Editing a nanobody against a tRNA-binding domain-containing protein

The target is a tRNA-binding domain-containing protein, or possibly one domain of it.

Target sequence: MIFAYNKAHVGDTLMVIIADDKGTENSVIRKGNVAQVKDESGQIVAWNFFHLSDHLVIEGNGQVEVTKEQLAELNRLIKEAGFTETLVEDNEPKIVVGYVKTCVPHPDSDHLSITETQVSDSETLQIVCGAPNIEAGQKVVVAKPGAMMPDGMMIWPGTLRGVESFGMICSAKELQLPNAPEKKGILVLPADAVIGEDFLKTRSV

Starting nanobody: QLQLVESGGGLVQAGGSMRLSCAASRNIVRYSMGWHRQAPGKQRELVAKINRFQAQYADSVKGRFTISRDNTKNTVYLQMNSLKVEDTAVYYCAARNSHEDETYWGQGTQVTVSS

Co-folded model of the target and the binder:
Amino acid sequence: MIFAYNKAHVGDTLMVIIADDKGTENSVIRKGNVAQVKDESGQIVAWNFFHLSDHLVIEGNGQVEVTKEQLAELNRLIKEAGFTETLVEDNEPKIVVGYVKTCVPHPDSDHLSITETQVSDSETLQIVCGAPNIEAGQKVVVAKPGAMMPDGMMIWPGTLRGVESFGMICSAKELQLPNAPEKKGILVLPADAVIGEDFLKTRSV
Amino acid sequence: QLQLVESGGGLVQAGGSMRLSCAASRNIVRYSMGWHRQAPGKQRELVAKINRFQAQYADSVKGRFTISRDNTKNTVYLQMNSLKVEDTAVYYCAARNSHEDETYWGQGTQVTVSS
């Protein structure tokens, strides 16, 4: 679950991103200053809180963190508007250290590779990668499904030339790190980087 | 299938202002929309990009250029202020969706800044 707020460039609306809408046409139910967004299957994919500055002070421009007290206020607004749902706290990191266990050529591309990339002690993701320097045995930065990149791009499961991909292996440029190289390629971490750690919160440059 | 048409380019004096528009053939809410430019003899470079969550700018244009979008008109704008001769280029509108591997491009609009 991602909170996004950018009053300066987008407007005084807090957006809560719950799930991938898969590019499908959404239905919107608005009750006052609260809107519930559902996909075609009836799954809730987002919430919008209009005129947010009347209720909360949220710092930031883009992805923001919401305190427990702020989450309680959002849930109060949902209930006051006449909705029955409750936003549940979600602290799972989405941009993490990963380990490329396997890397094989994509059957239908001369530049894509299919990886099995470990992202925790118990989770391994198939990720299709187009970087020229990708190879097995690397520690990397993985944007998992539901991650928001620094440029505001959401990462969801997708298909590249007929092969499913459940994340993105990031470059230094995509992560907007200082002194990112101009050469195309993924960011390779030191071998002692800890798989599953939140890269953005615990990284050392 | 997404078509992009730029407009608003032309001749302007240094220090002047100009607004570019990019009209899309369909809904752009889920697209990352951007402006790129290509000066004669140079590679195409990102100027600004915007999605429904975030706007970003090249360092060379920060504080002078503003990207915005109107999803009801399927249109993206580039407001260019305090123009410099170095801003002379063909400006291209671009669109990218995270569910697709492809970037869609417009045909470009010429901006010429005279001293």
């Amino acid at each position: 679950m991602i909170f996004a707020y950018n009053k300066a460039h987008v407007g005084d609306t807090l957006m809560v991103i719950i799930a991938d809408d898969k590019g499908t046409e959404n239905s919107v139910i608005r009750k006052g200053n609260v809107a519930q967004v559902k996909d075609e299957s009836g799954q809730i994919v987002a919430w919008n809180f209009f005129h947010l500055s009347d209720h909360l002070v949220i710092e930031g421009n883009g992805q923001v963190e919401v305190t427990k007290e702020q989450l309680a206020e959002l849930n109060r607004l949902i209930k006051e508007a006449g909705f029955t749902e409750t936003l549940v706290e979600d602290n799972e990191p989405k941009i993490v250290v990963g380990y490329v266990k396997t890397c094989v050529p994509h059957p239908d591309s001369d530049h894509l590779s299919i990886t099995e990339t470990q992202v925790s002690d118990s989770e391994t993701l198939q990720i299709v990668c187009g970087a020229p320097n990708i190879e097995a045995g690397q520690k990397v930065v993985v944007a998992k499904p539901g991650a928001m990149m620094p440029d505001g791009m959401m990462i969801w499961p997708g298909t590249l030339r007929g092969v499913e991909s459940f994340g993105m292996i990031c470059s230094a440029k995509e992560l907007q790190l200082p002194n990112a190289p101009e050469k195309k390629g993924i960011l390779v971490l030191p071998a002692d980087a800890v798989i599953g750690e939140d890269f953005l919160k615990t990284r050392s440059v | 299938q997404l078509q992009l048409v730029e407009s608003g380019g032309g001749l302007v004096q240094a220090g002047g202002s100009m607004r570019l528009s990019c009209a899309a053939s369909r809904n752009i809410v889920r697209y990352s929309m951007g402006w790129h430019r290509q000066a004669p003899g140079k590679q195409r470079e990102l100027v600004a990009k915007i999605n429904r969550f975030q706007a970003q700018y090249a360092d060379s244009v920060k504080g002078r250029f503003t990207i915005s979008r109107d999803n009801t008109k399927n249109t993206v704008y580039l407001q260019m202020n305090s123009l410099k001769v170095e801003d002379t280029a063909v400006y291209y509108c671009a669109a990218r969706n995270s569910h697709e591997d492809e970037t869609y491009w417009g045909q470009g609009t010429q901006v010429t800044v005279s001293s």

The target site combines hydrophobic strand residues (A4, M15, I17, M148, M154) with mostly polar loop residues (N6, H9, D21, N61, D151). Numbering runs sequentially along each chain and follows no antibody scheme.

All structures and binding changes here are computed by a model, not measured. The starting nanobody cannot be placed reliably on the target, and each variant makes one edit to the best design so far.

1. Q: What does R30→D do in the binder's CDR1 loop? A: It is computed to be unfavorable. The charge flips from positive to negative, but neither version docks convincingly, so contacts offer no explanation.

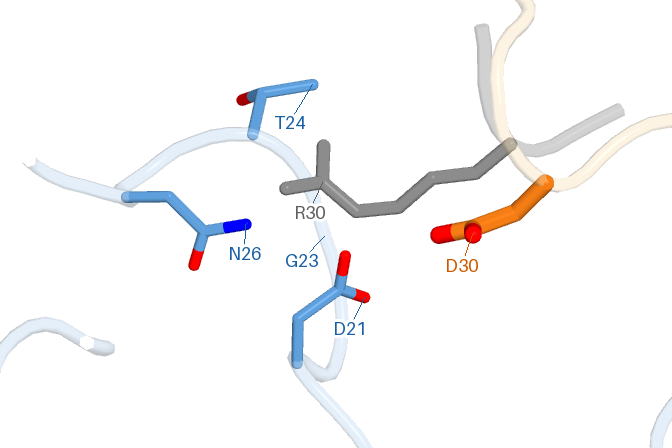
R30→D, with the old side chain gray, the new one orange, and target D21, G23, T24 and N26 blue. Throughout, dashed lines are the polar contacts of just the one model drawn; the text follows the consensus of the predictions, so the two can differ.

2. Q: How does Q54→W fare in CDR2? A: The computed effect is unfavorable. A bulky aromatic replaces a polar amide, and the binder's placement stays uncertain.

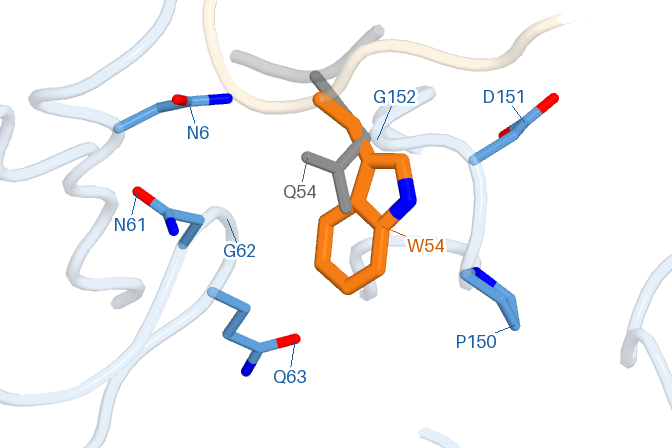
Q54→W with target N6, N61, D151 and G152.

3. Q: What about R30→G? A: This edit is computed to be unfavorable. Glycine removes the side chain and loosens the backbone, with no dependable pose emerging.

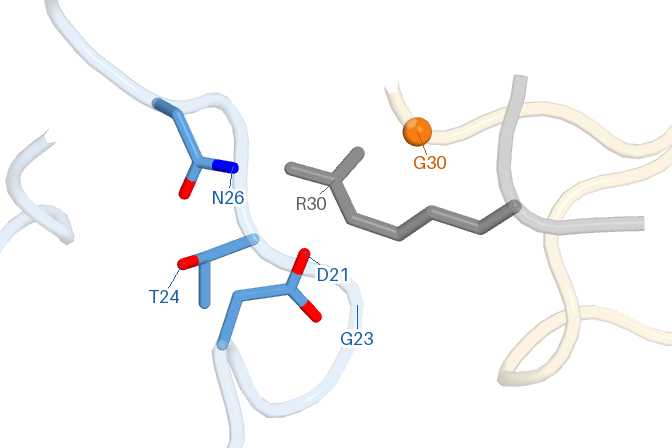
R30→G with target D21, G23, T24 and N26.

4. Q: What happens with Q54→F? A: The model finds it unfavorable. Like tryptophan, this aromatic leaves the interface unresolved.

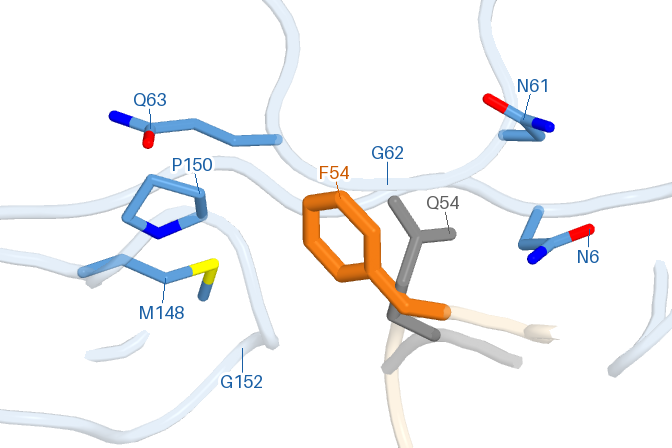
Q54→F with target N6, N61, M148 and G152.

5. Q: How does R30→Q compare? A: It is computed to be unfavorable. Glutamine keeps a long polar side chain without the charge, but the docking remains too uncertain to interpret.

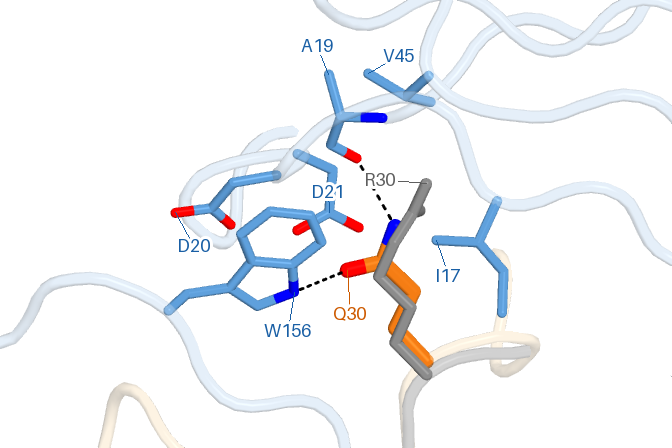
R30→Q, the old binder overlaid on the new pose, with target I17, D20, D21 and W156.

6. Q: What does Y57→H do in CDR2? A: It is computed to be strongly favorable and is carried forward. The binder now has a defined pose, although H57 only grazes target H9. That contact hardly explains the gain; perhaps the larger tyrosine hinders the loop from settling.

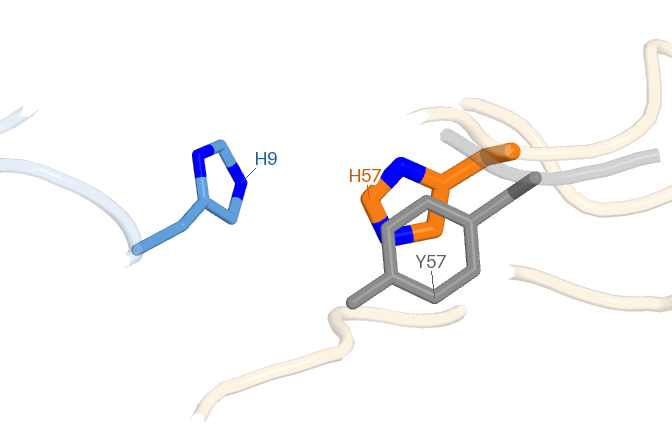
Y57→H with target H9.

7. Q: What about A55→I in the same loop? A: The computed result is unfavorable. Both side chains rest against target H9, but the pose moves. Binder I50 loses target H9 and V10, while binder R96 gains a salt bridge to target E174. The branched side chain may be too bulky for the earlier arrangement.

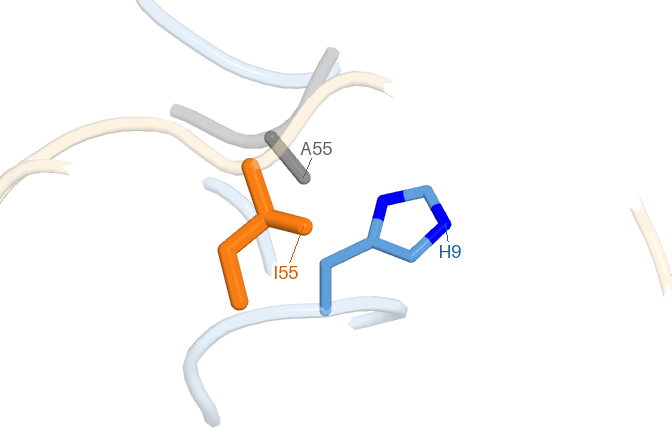
A55→I with target H9.

8. Q: How does R52→Q fare in CDR2? A: It is computed to be unfavorable. Arginine skims target V10 and M15, whereas glutamine sits against M15. Losses elsewhere may outweigh this: binder K49 gives up its salt bridge to target D151, and binder I50 and F53 lose target V10 and M154, respectively.

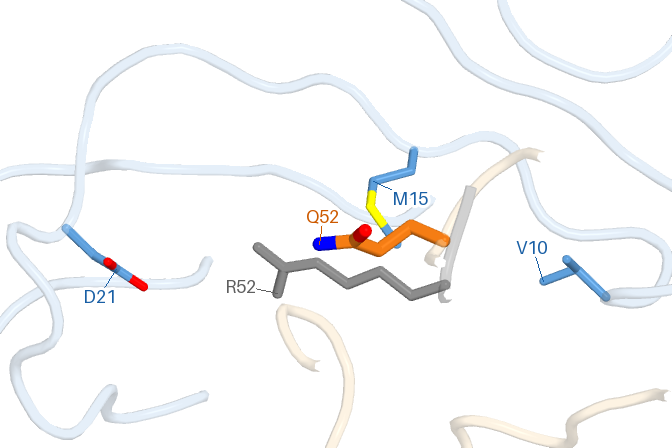
R52→Q with target V10, M15 and D21.

9. Q: What happens with Q54→V? A: Computed to be strongly favorable, it joins H57 in the best design so far. Glutamine's hydrogen bonds to target N6 and the N61 backbone disappear, and valine lies against N61 while still touching D151 and G152. The backbone of binder F53 now hydrogen-bonds to target N6 and G62, and binder N51 to the target D151 backbone. Compact valine plausibly lets its neighbors seat better, outweighing the loss of binder K49's salt bridge.

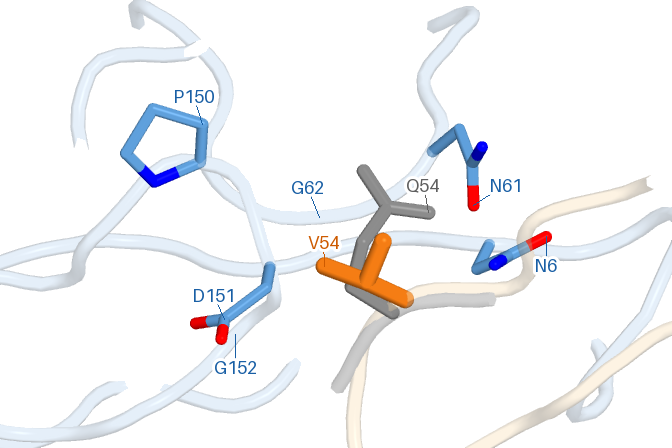
Q54→V with target N6, N61, G62, D151 and G152.

10. Q: What does Q56→M do in CDR2? A: It is computed to be about neutral and is not kept. Methionine leans on target D151 as glutamine does, suggesting the amide is dispensable.

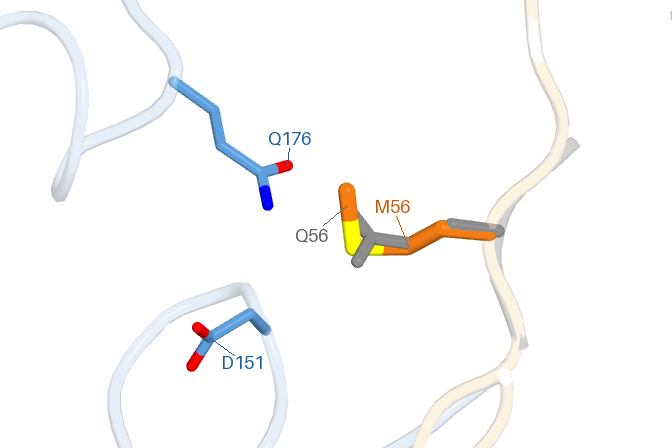
Q56→M with target D151 and Q176.

11. Q: How does F53→L fare in CDR2? A: The model finds it strongly unfavorable. Phenylalanine nestles among target A4, M15, I17, M148 and M154. Leucine keeps the first two and touches Y5, N6 and V10, but loses the other three and the backbone hydrogen bond to G62. It seems too small to span this hydrophobic pocket.

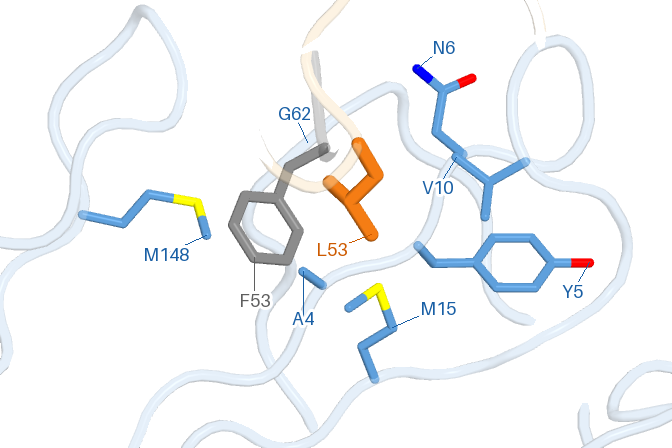
F53→L with target A4, V10, M15, G62 and M148.

12. Q: What about R30→P? A: The computed effect is roughly neutral, so arginine stays. Its salt bridge to target D21 vanishes and proline makes no lasting contact, which suggests the bridge contributes little.

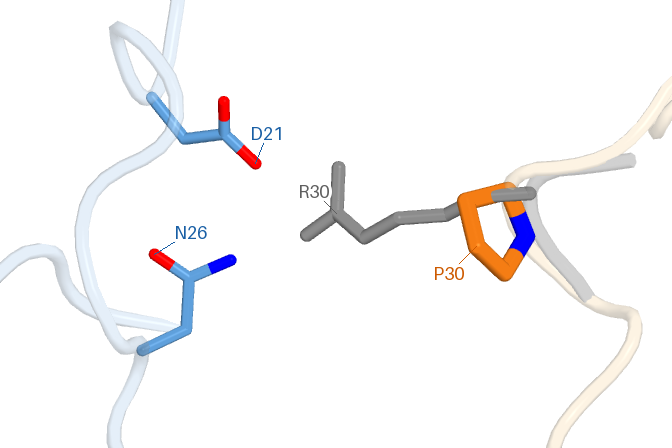
R30→P with target D21 and N26.

13. Q: And R30→N? A: This variant is computed to be about neutral and is set aside. A hydrogen bond replaces the salt bridge to target D21. Other changes may cancel out: binder R52 gains target M148 and M154, for example, while binder F53 loses target I17.

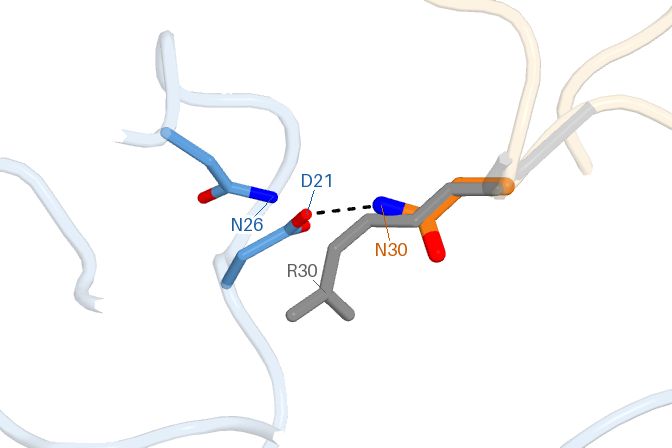
R30→N, the old binder overlaid on the new pose, with target D21 and N26.

14. Q: What happens with Q56→N? A: Predicted binding is essentially unchanged, and glutamine stays. The shorter amide only brushes target D151 and Q176, so glutamine's closer contact with D151 appears to matter little.

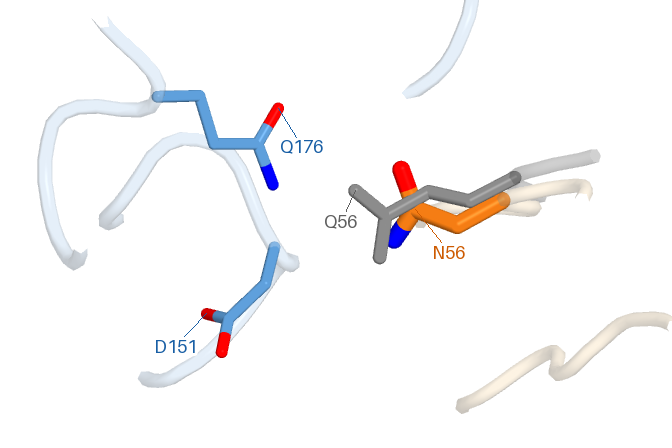
Q56→N with target D151 and Q176.

15. Q: What does N51→H do in CDR2? A: It is computed to be unfavorable. Both residues touch target G152, but the hydrogen bond moves from the target backbone at D151 to M153. Binder F53 also loses target I17 and M148, so the larger side chain may disturb the pocket fit.

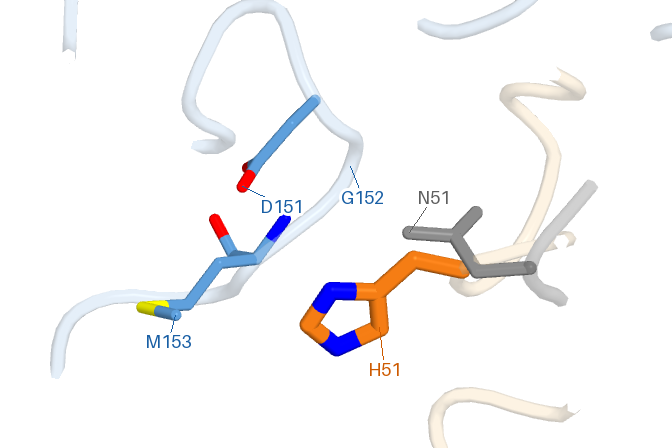
N51→H with target D151, G152 and M153.

16. Q: How does A55→H compare? A: The computed outcome is unfavorable. Histidine retains alanine's contact with target H9 and backbone hydrogen bond to N61, and adds hydrogen bonds to N6, H9 and N61. These gains do not explain the result, though crowding or burying a polar ring could carry a cost.

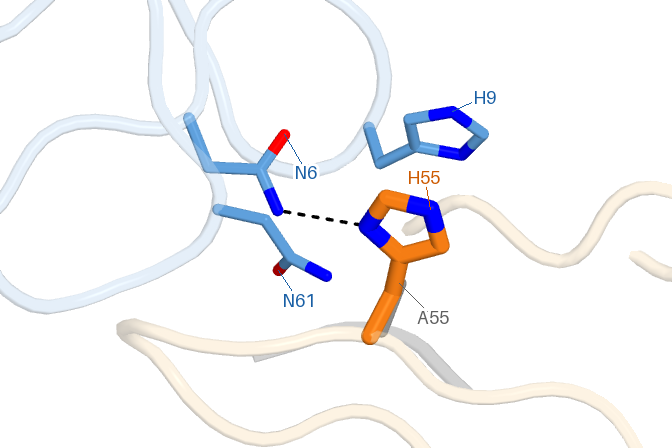
A55→H with target N6, H9 and N61.

17. Q: What about F53→I? A: It is computed to be unfavorable. Isoleucine touches target A4, M15, M148 and nearby residues, but misses I17 and M154 and loses the backbone hydrogen bond to G62. As with leucine, hydrophobicity without the ring's reach seems insufficient.

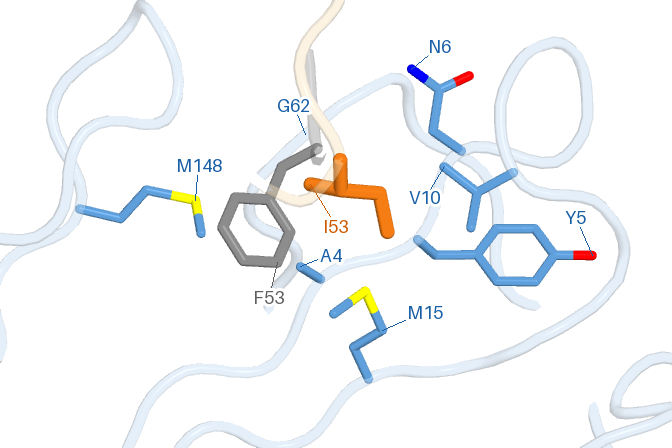
F53→I with target A4, V10, M15, G62 and M148.

18. Q: What does A55→I do with V54 in place? A: It is computed to be strongly unfavorable. Isoleucine still meets target H9, but the backbone hydrogen bond to N61 goes and the binder repositions. Despite new contacts elsewhere, binder I50 loses target H9 and V10, and binder F53 loses its bond to target N6. Extra bulk again seems to displace the loop.

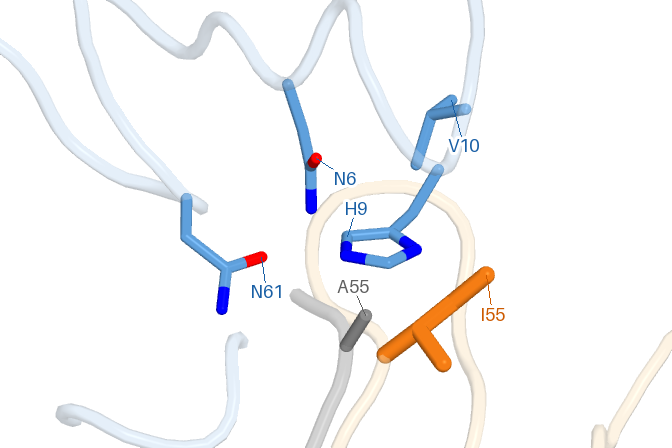
A55→I with target N6, H9, V10 and N61.

The best design overall is Y57→H + Q54→V, computed to be far more favorable than the start, with a confidently predicted interface.

Final sequence: QLQLVESGGGLVQAGGSMRLSCAASRNIVRYSMGWHRQAPGKQRELVAKINRFVAQHADSVKGRFTISRDNTKNTVYLQMNSLKVEDTAVYYCAARNSHEDETYWGQGTQVTVSS

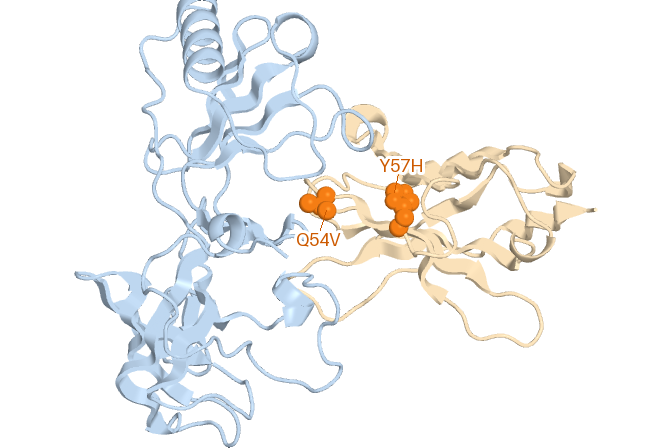
The whole final complex, target pale blue and binder pale orange, with the side chains from Y57→H + Q54→V as orange spheres.

What does this target want from a binder? The predictions favor an interface carried by CDR2, with the aromatic ring of binder F53 in the methionine-rich pocket and its backbone bonded to target N6 and G62. Beside it, they favor compact valine at 54, small alanine at 55, and asparagine at 51 to reach the target D151 backbone. Binder I50 covers target H9 and V10, while framework S68 and the R69 backbone also engage H9, though none of these three is varied.

Histidine is preferred to tyrosine at binder position 57, and arginine to glutamine at 52, probably for indirect reasons. Positions 30 and 56 tolerate the edits tried once the pose is established. The predictions argue against swapping the ring at 53 for a branched side chain, enlarging 55 or placing histidine at 51, even when new contacts appear.